Scientist: The target is the Mu-like prophage protein gpG from Moraxella, possibly just one domain of it: MTQITIDISNDLPLLQDNVETLTEKLGDLTPLMQAIGSLLEGSTRQRFLDKKAPDSTSWANLMPSTQTQKGNNNILVKSGDLISSITNHADKYSVTVGTPETYGVYHQFGTDKMTARPFLGLSDDDKEEIYELINEILMDD

The starting binder is a nanobody, numbered sequentially along its chain: QVQLVESGGGLVQAGGSLRLSCAASGFTFRIFIIYWYRQAPGKEREWVAAIWAVGGKTEYADSVKGRFTISRDNAKNTVYLQMNSLKPEDTAVYYCYVNRDGDYWGQGTQVTVSA

In silico complex, binder last:
């Protein structure tokens, strides 16, 4: 399983600072964490459409300029399986986003013969969208 | 208890328009991304459009970009798909979908576009 885990105490300080208020409005944090999981799945899938890493670096800029393309073409065809396999699981204080596909580790980290094409990560855009969601809940009556 | 109910499908001539609705209940609708998918006979279910909870962000499959518009009304817990310039290739059952610690699908609404 290739995955990332986002923990509110380490990764989302705005959420951590407002736990009591958010819990009062929602009953518990699990629905919010589930919504964050869904958001991160969406942004992860979008990275395949955009062909960009979580830090916004283009996958084209990560390719070696002198490498042959034969192996890369076969690997790109398998990206459809990765996109369809992206899933999340959330509990009260964390959310995990990942893929059970074995190719995921090679896509994310690369190999000696294949340049990494990262897709899993908590980007600055992801944090901004999560904080907008949190602020919407906090401002709701 | 998550429930999604699509409506608004029907028979329309090519070039025409339809507006689909998806009424949601049993979850905190306004904080989730909502998706439209479709499935043509003999084909796999394919993604059509998505609308984010905040900021009005929308995304579309290339095949419908410029013709379809997804929107939401959080006060009514409803997502819409406005479909313009319809083609026979758009003939399918249309489903709304949410991922909330699992996959939740509506029952679907049939759209048929005649030549």
């Amino acid at each position: 399983m290739t995955q990332i885990t986002i923990d509110i105490s380490n990764d989302l300080p705005l959420l951590q600072d407002n736990v009591e208020t958010l819990t009062e409005k929602l009953g518990d944090l699990t629905p919010l964490m589930q919504a964050i999981g869904s958001l991160l799945e969406g942004s992860t899938r979008q990275r395949f459409l955009d062909k960009k890493a979580p830090d916004s670096t283009s996958w084209a800029n990560l390719m070696p300029s002198t490498q042959t393309q034969k192996g890369n073409n076969n690997i790109l065809v398998k990206s459809g399986d990765l996109i369809s396999s992206i899933t999340n699981h959330a509990d009260k204080y964390s959310v995990t986003v990942g893929t059970p596909e074995t190719y995921g580790v090679y896509h994310q980290f690369g190999t000696d013969k294949m340049t990494a094409r990262p897709f899993l990560g908590l980007s600055d855009d992801d944090k901004e969208e999560i904080y907008e969601l949190i602020n919407e809940i906090l401002m709701d009556d | 208890q998550v429930q999604l109910v699509e409506s608004g499908g029907g028979l329309v001539q090519a070039g025409g328009s339809l507006r689909l609705s998806c009424a949601a209940s049993g979850f905190t609708f306004r904080i989730f991304i909502i998706y439209w998918y479709r499935q043509a006979p003999g084909k796999e279910r394919e993604w059509v459009a998505a609308i984010w909870a905040v900021g009005g962000k929308t995304e579309y499959a290339d095949s419908v970009k410029g013709r379809f518009t997804i929107s939401r009304d959080n006060a009514k817990n409803t997502v819409y798909l406005q479909m313009n310039s319809l083609k026979p290739e758009d003939t399918a059952v249309y489903y709304c979908y949410v991922n909330r610690d699992g996959d939740y699908w509506g029952q679907g609404t049939q759209v048929t576009v005649s030549a």

Where is the site?

Colleague: On a mostly helical surface that includes target residues 26–49 and 125–140. All structures and binding effects here are computed, not observed. The starting nanobody has no reliably predicted pose.

Scientist: What's the binding verdict on the binder's Trp52 to Arg, in CDR2?

Colleague: Very favorable: much stronger predicted binding. A pose emerges, with Arg52 lying against the target's Glu129 and forming a salt bridge. That charge pairing, unavailable to tryptophan, probably anchors the loop. This mutant becomes the incumbent, the best so far and the base for further mutations.

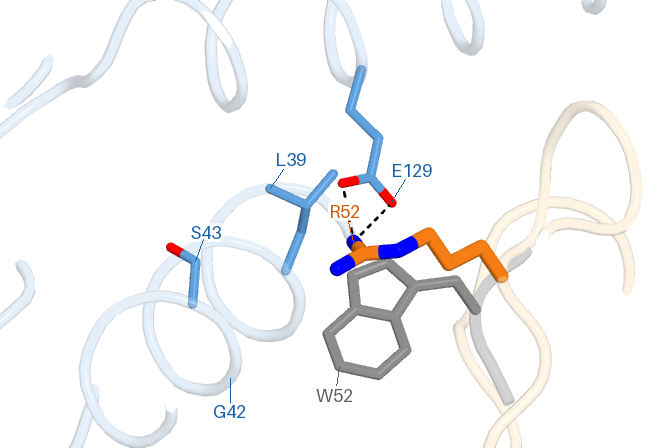
Trp52 to Arg, with the old side chain gray, the new one orange, and target residues Leu39, Gly42, Ser43 and Glu129 blue. Throughout, dashed lines are the polar contacts of just the one model drawn; the description keeps to bonds found in a majority of the models.

Scientist: Does Thr28 to Trp, in CDR1, push affinity up or down?

Colleague: Down, in the prediction. Threonine grazes the target's Pro31, whereas tryptophan reaches its Leu26 and Ile137. The binder's Arg30 and Arg100 gain contacts, but its Ile31 loses target Pro31 and its Val54 loses target Glu136. The bulky ring may displace its neighbours. The incumbent stays.

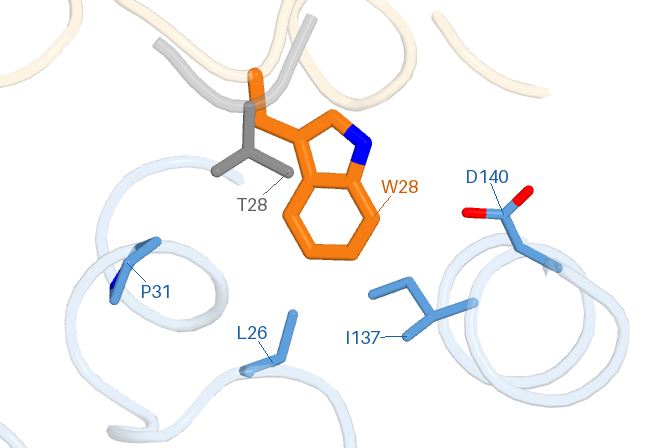
Thr28 to Trp, with target Leu26, Pro31, Ile137 and Asp140.

Scientist: Does Val54 to Trp, in CDR2, weaken the interaction?

Colleague: Yes, severely, by prediction. Valine nestles against the target's Glu132, Leu133 and Glu136; with tryptophan, no dependable pose remains. There is probably too little room against that helix, so valine stays.

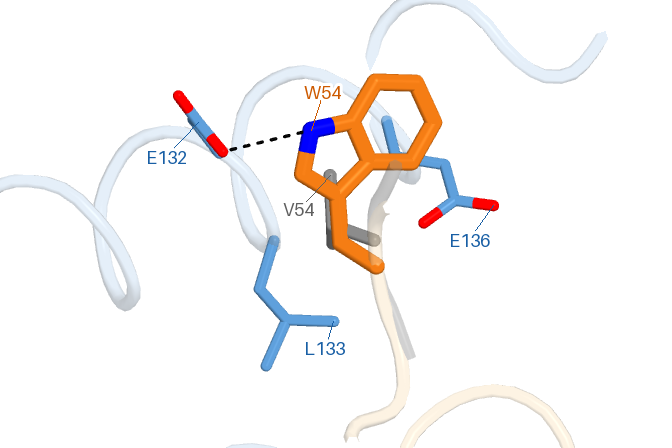
Val54 to Trp, with target Glu132, Leu133 and Glu136.

Scientist: Is binding diminished in the Thr28 to Ile mutant?

Colleague: No, it is predicted to be enhanced. Threonine's glancing touch on the target's Pro31 becomes real packing. Isoleucine likely offers the proline ring more nonpolar surface without tryptophan's bulk. This is the new incumbent.

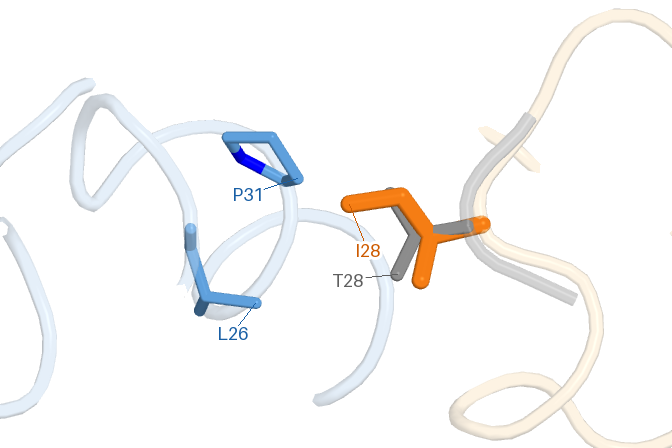
Thr28 to Ile, with target Leu26 and Pro31.

Scientist: What's the verdict on Val54 to Ile?

Colleague: Very unfavorable: much weaker predicted binding. Isoleucine meets the same target residues, Glu132, Leu133 and Glu136, but the binder's Phe32 loses target Ser38. Perhaps even one extra carbon shifts the nanobody, though the contacts hardly explain so large a drop. We keep valine.

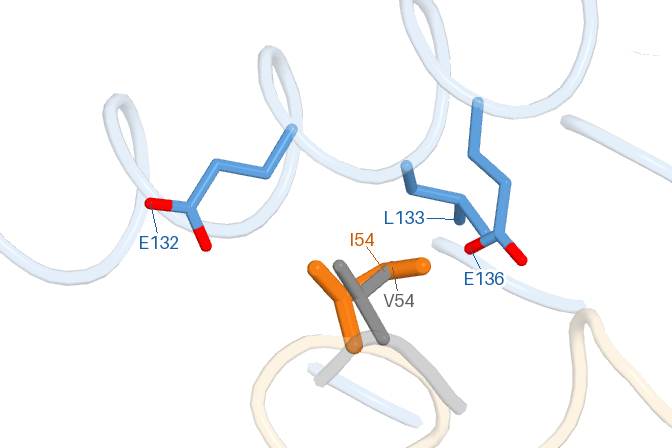
Val54 to Ile, with target Glu132, Leu133 and Glu136.

Scientist: I'd welcome your opinion on whether Glu59 to Asp, in CDR2, moves affinity up or down.

Colleague: Neither, the predictions suggest. Glutamate only brushes the target's Gln46, and the shorter aspartate makes no lasting contact. There seems little to lose here, and the incumbent stands.

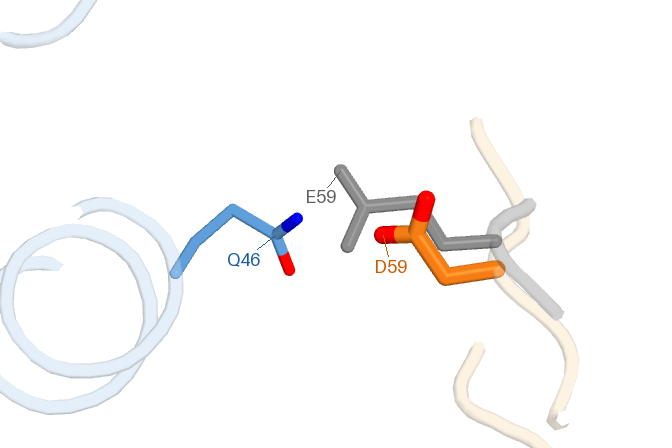
Glu59 to Asp, with target Gln46.

Scientist: Does Ile28 to Lys weaken the interaction?

Colleague: Yes, the modelled interaction is far weaker. Isoleucine rests on the target's Pro31, while the lysine mutant cannot be placed with confidence. A flexible, charged side chain presumably suits this nonpolar patch poorly. Isoleucine remains.

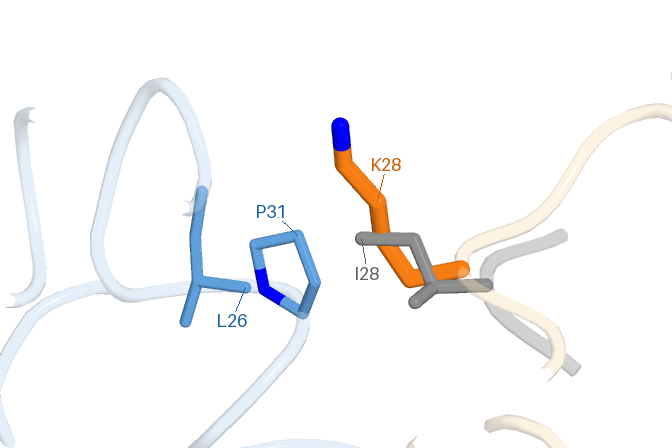
Ile28 to Lys, with target Leu26 and Pro31.

Scientist: Is binding diminished with Ile33 to Arg, in CDR1?

Colleague: No, predicted binding is greatly enhanced. Arginine keeps isoleucine's contact with the target's Leu39 and adds a salt bridge to its Glu129. The binder's Arg52 also gains one to target Asp125. Arginine seems to serve twice, with its hydrocarbon stem against the leucine and its charged tip at the acid. This mutant takes over as incumbent.

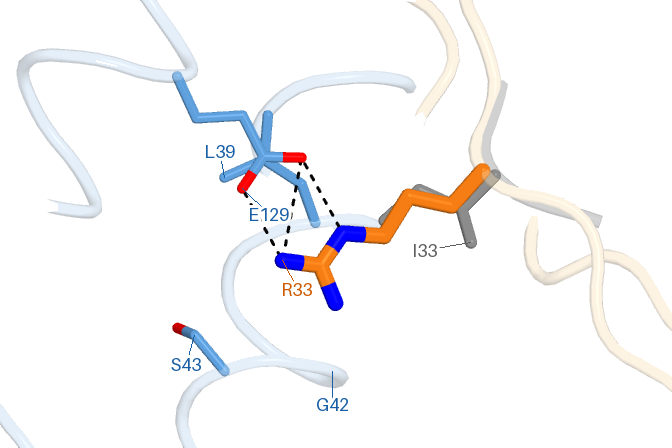
Ile33 to Arg, with target Leu39, Gly42, Ser43 and Glu129.

Scientist: What's the verdict on the binder's Ile31 to Leu, in CDR1?

Colleague: Indifferent: no real predicted change. Isoleucine sits among the target's Pro31, Ala35, Leu133 and Ile137, and leucine keeps all but Ala35. This hydrophobic patch apparently accepts either shape. The incumbent keeps isoleucine.

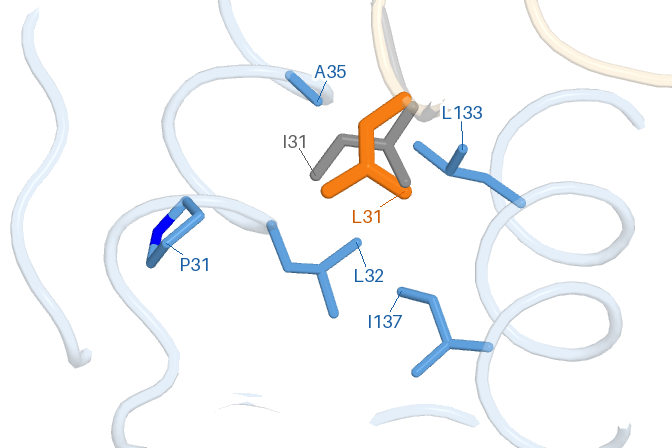
Ile31 to Leu, with target Pro31, Leu32, Ala35, Leu133 and Ile137.

Scientist: Does Phe32 to Leu, next door, send affinity up or down?

Colleague: Sharply down, as computed. Phenylalanine spreads across the target's Gln34, Ala35 and Ser38, while leucine reaches only Ala35. The broad ring probably covers this helix face in a way leucine cannot, so it stays.

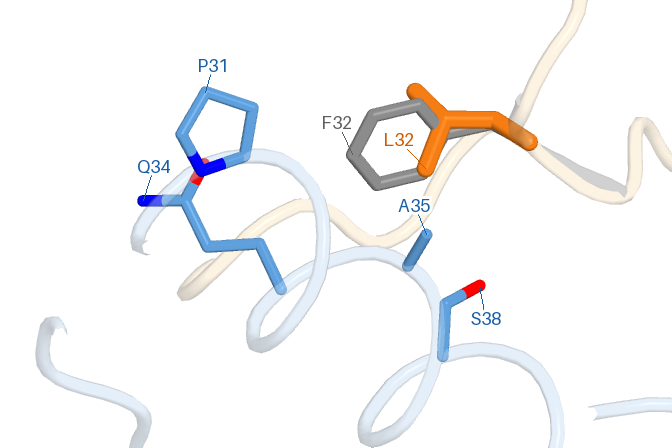
Phe32 to Leu, with target Pro31, Gln34, Ala35 and Ser38.

Scientist: Does Arg100 to Lys, in CDR3, weaken the interaction?

Colleague: No, it is predicted to be essentially unaffected. Arginine skims the target's Gln34, and lysine hydrogen-bonds to it. That bond may gain little because water competes for the same groups. The incumbent is unchanged.

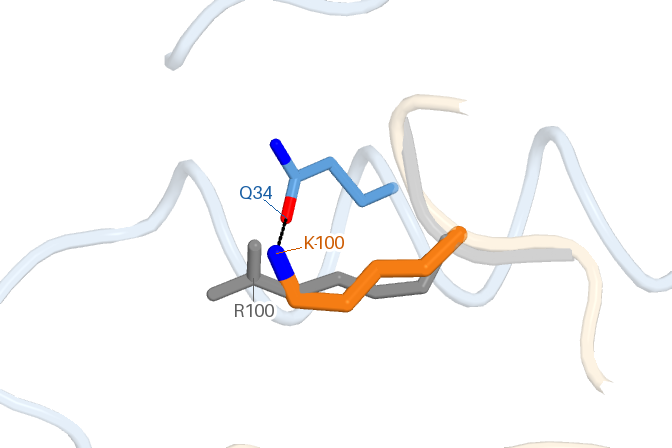
Arg100 to Lys, with target Gln34.

Scientist: Is binding diminished in the Arg33 to Lys mutant?

Colleague: Yes, greatly, in the model. Lysine holds neither the target's Leu39 nor its Glu129. The binder's Trp47 also loses target Leu49, and its Asn99 loses packing on target Ser38 and a hydrogen bond to Asn88, although binder Arg100 settles against target Gln34. Charge alone seems insufficient; arginine's reach and broad tip probably matter. Arg33 stays.

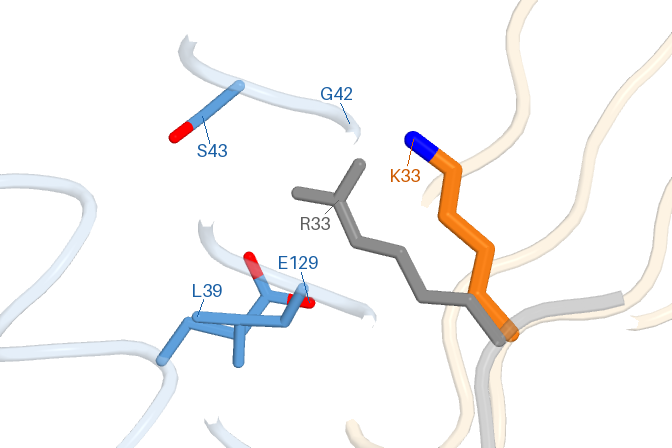
Arg33 to Lys, with target Leu39, Gly42, Ser43 and Glu129.

Scientist: What's the verdict on Asn99 to Asp, in CDR3?

Colleague: Indifferent: predicted binding is about the same. Both residues lie against the target's Ser38, make a backbone hydrogen bond with it, and hydrogen-bond to its Asn88. Asparagine's bond to target Glu41 gives way to like charges side by side, yet the retained contacts apparently suffice. Asparagine remains.

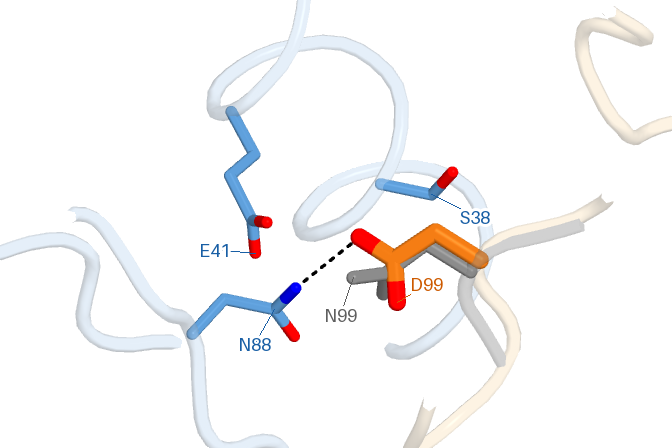
Asn99 to Asp, with target Ser38, Glu41 and Asn88.

Scientist: Does Arg33 to Leu push affinity up or down?

Colleague: Far down, by prediction. Leucine gives up the target's Leu39 and Glu129, only grazing its Ser38 and Gly42. The binder's Arg52 loses target Asp125, and its Trp47 and Asn99 lose packing; a new hydrogen bond from binder Asp101 to target His89 doesn't compensate. Arginine appears to steady the wider interface, and we keep it.

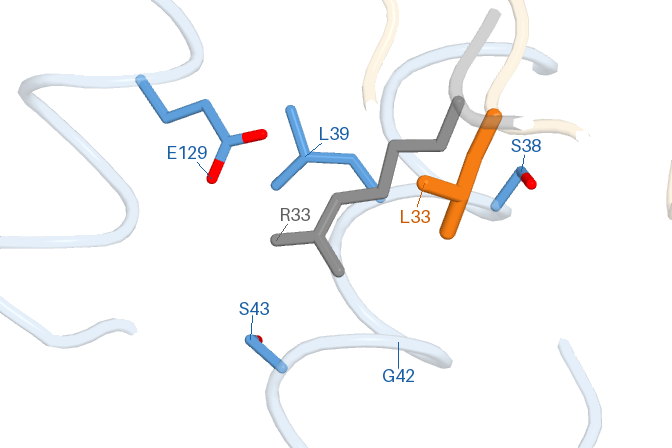
Arg33 to Leu, with target Ser38, Leu39, Gly42, Ser43 and Glu129.

Scientist: Does Arg52 to Leu weaken the interaction?

Colleague: Yes, it is expected to, though less drastically. Leucine still touches the target's Glu129 but cannot form salt bridges with it or Asp125, which likely explains the loss. Binder Arg100 gains packing on target Gln34, while binder Asn99 loses it on target Ser38. The incumbent holds.

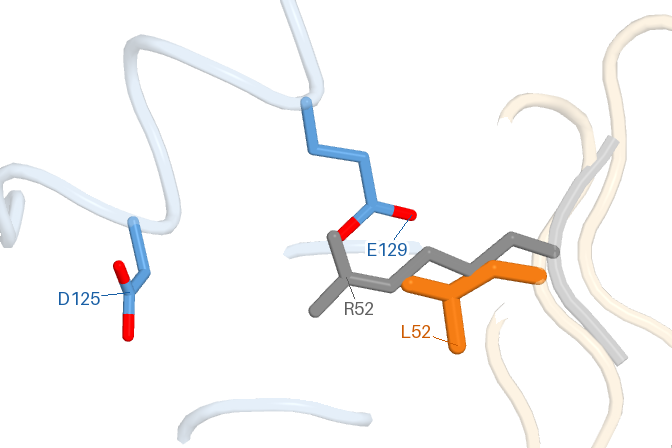
Arg52 to Leu, with target Asp125 and Glu129.

Scientist: Which design comes out best overall?

Colleague: The one carrying Trp52 to Arg, Thr28 to Ile and Ile33 to Arg. It has a confidently modelled interface and far better predicted binding than the start: QVQLVESGGGLVQAGGSLRLSCAASGFIFRIFRIYWYRQAPGKEREWVAAIRAVGGKTEYADSVKGRFTISRDNAKNTVYLQMNSLKPEDTAVYYCYVNRDGDYWGQGTQVTVSA

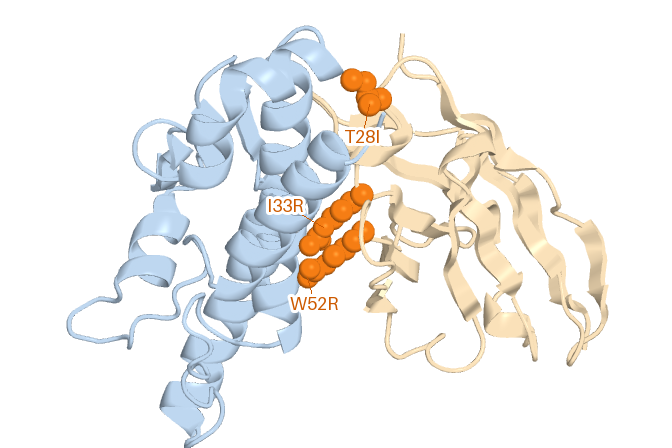
The final complex, with the target pale blue, the binder pale orange, and side chains that differ from the start as orange spheres.

Scientist: So what does this target want from a binder?

Colleague: The predictions favor arginines at binder positions 33 and 52, facing the target's acidic Glu129 and Asp125. They also favor fitted nonpolar side chains: isoleucine at 28 against target Pro31, isoleucine or leucine at 31, phenylalanine at 32 across the helix around target Ala35, and compact valine at 54 against target Leu133. Binder positions 59, 99 and 100 tolerate the conservative swaps tried. The predictions argue against enlarging 54, putting tryptophan or lysine at 28, shrinking 32 to leucine, or giving up either arginine, even for lysine at 33.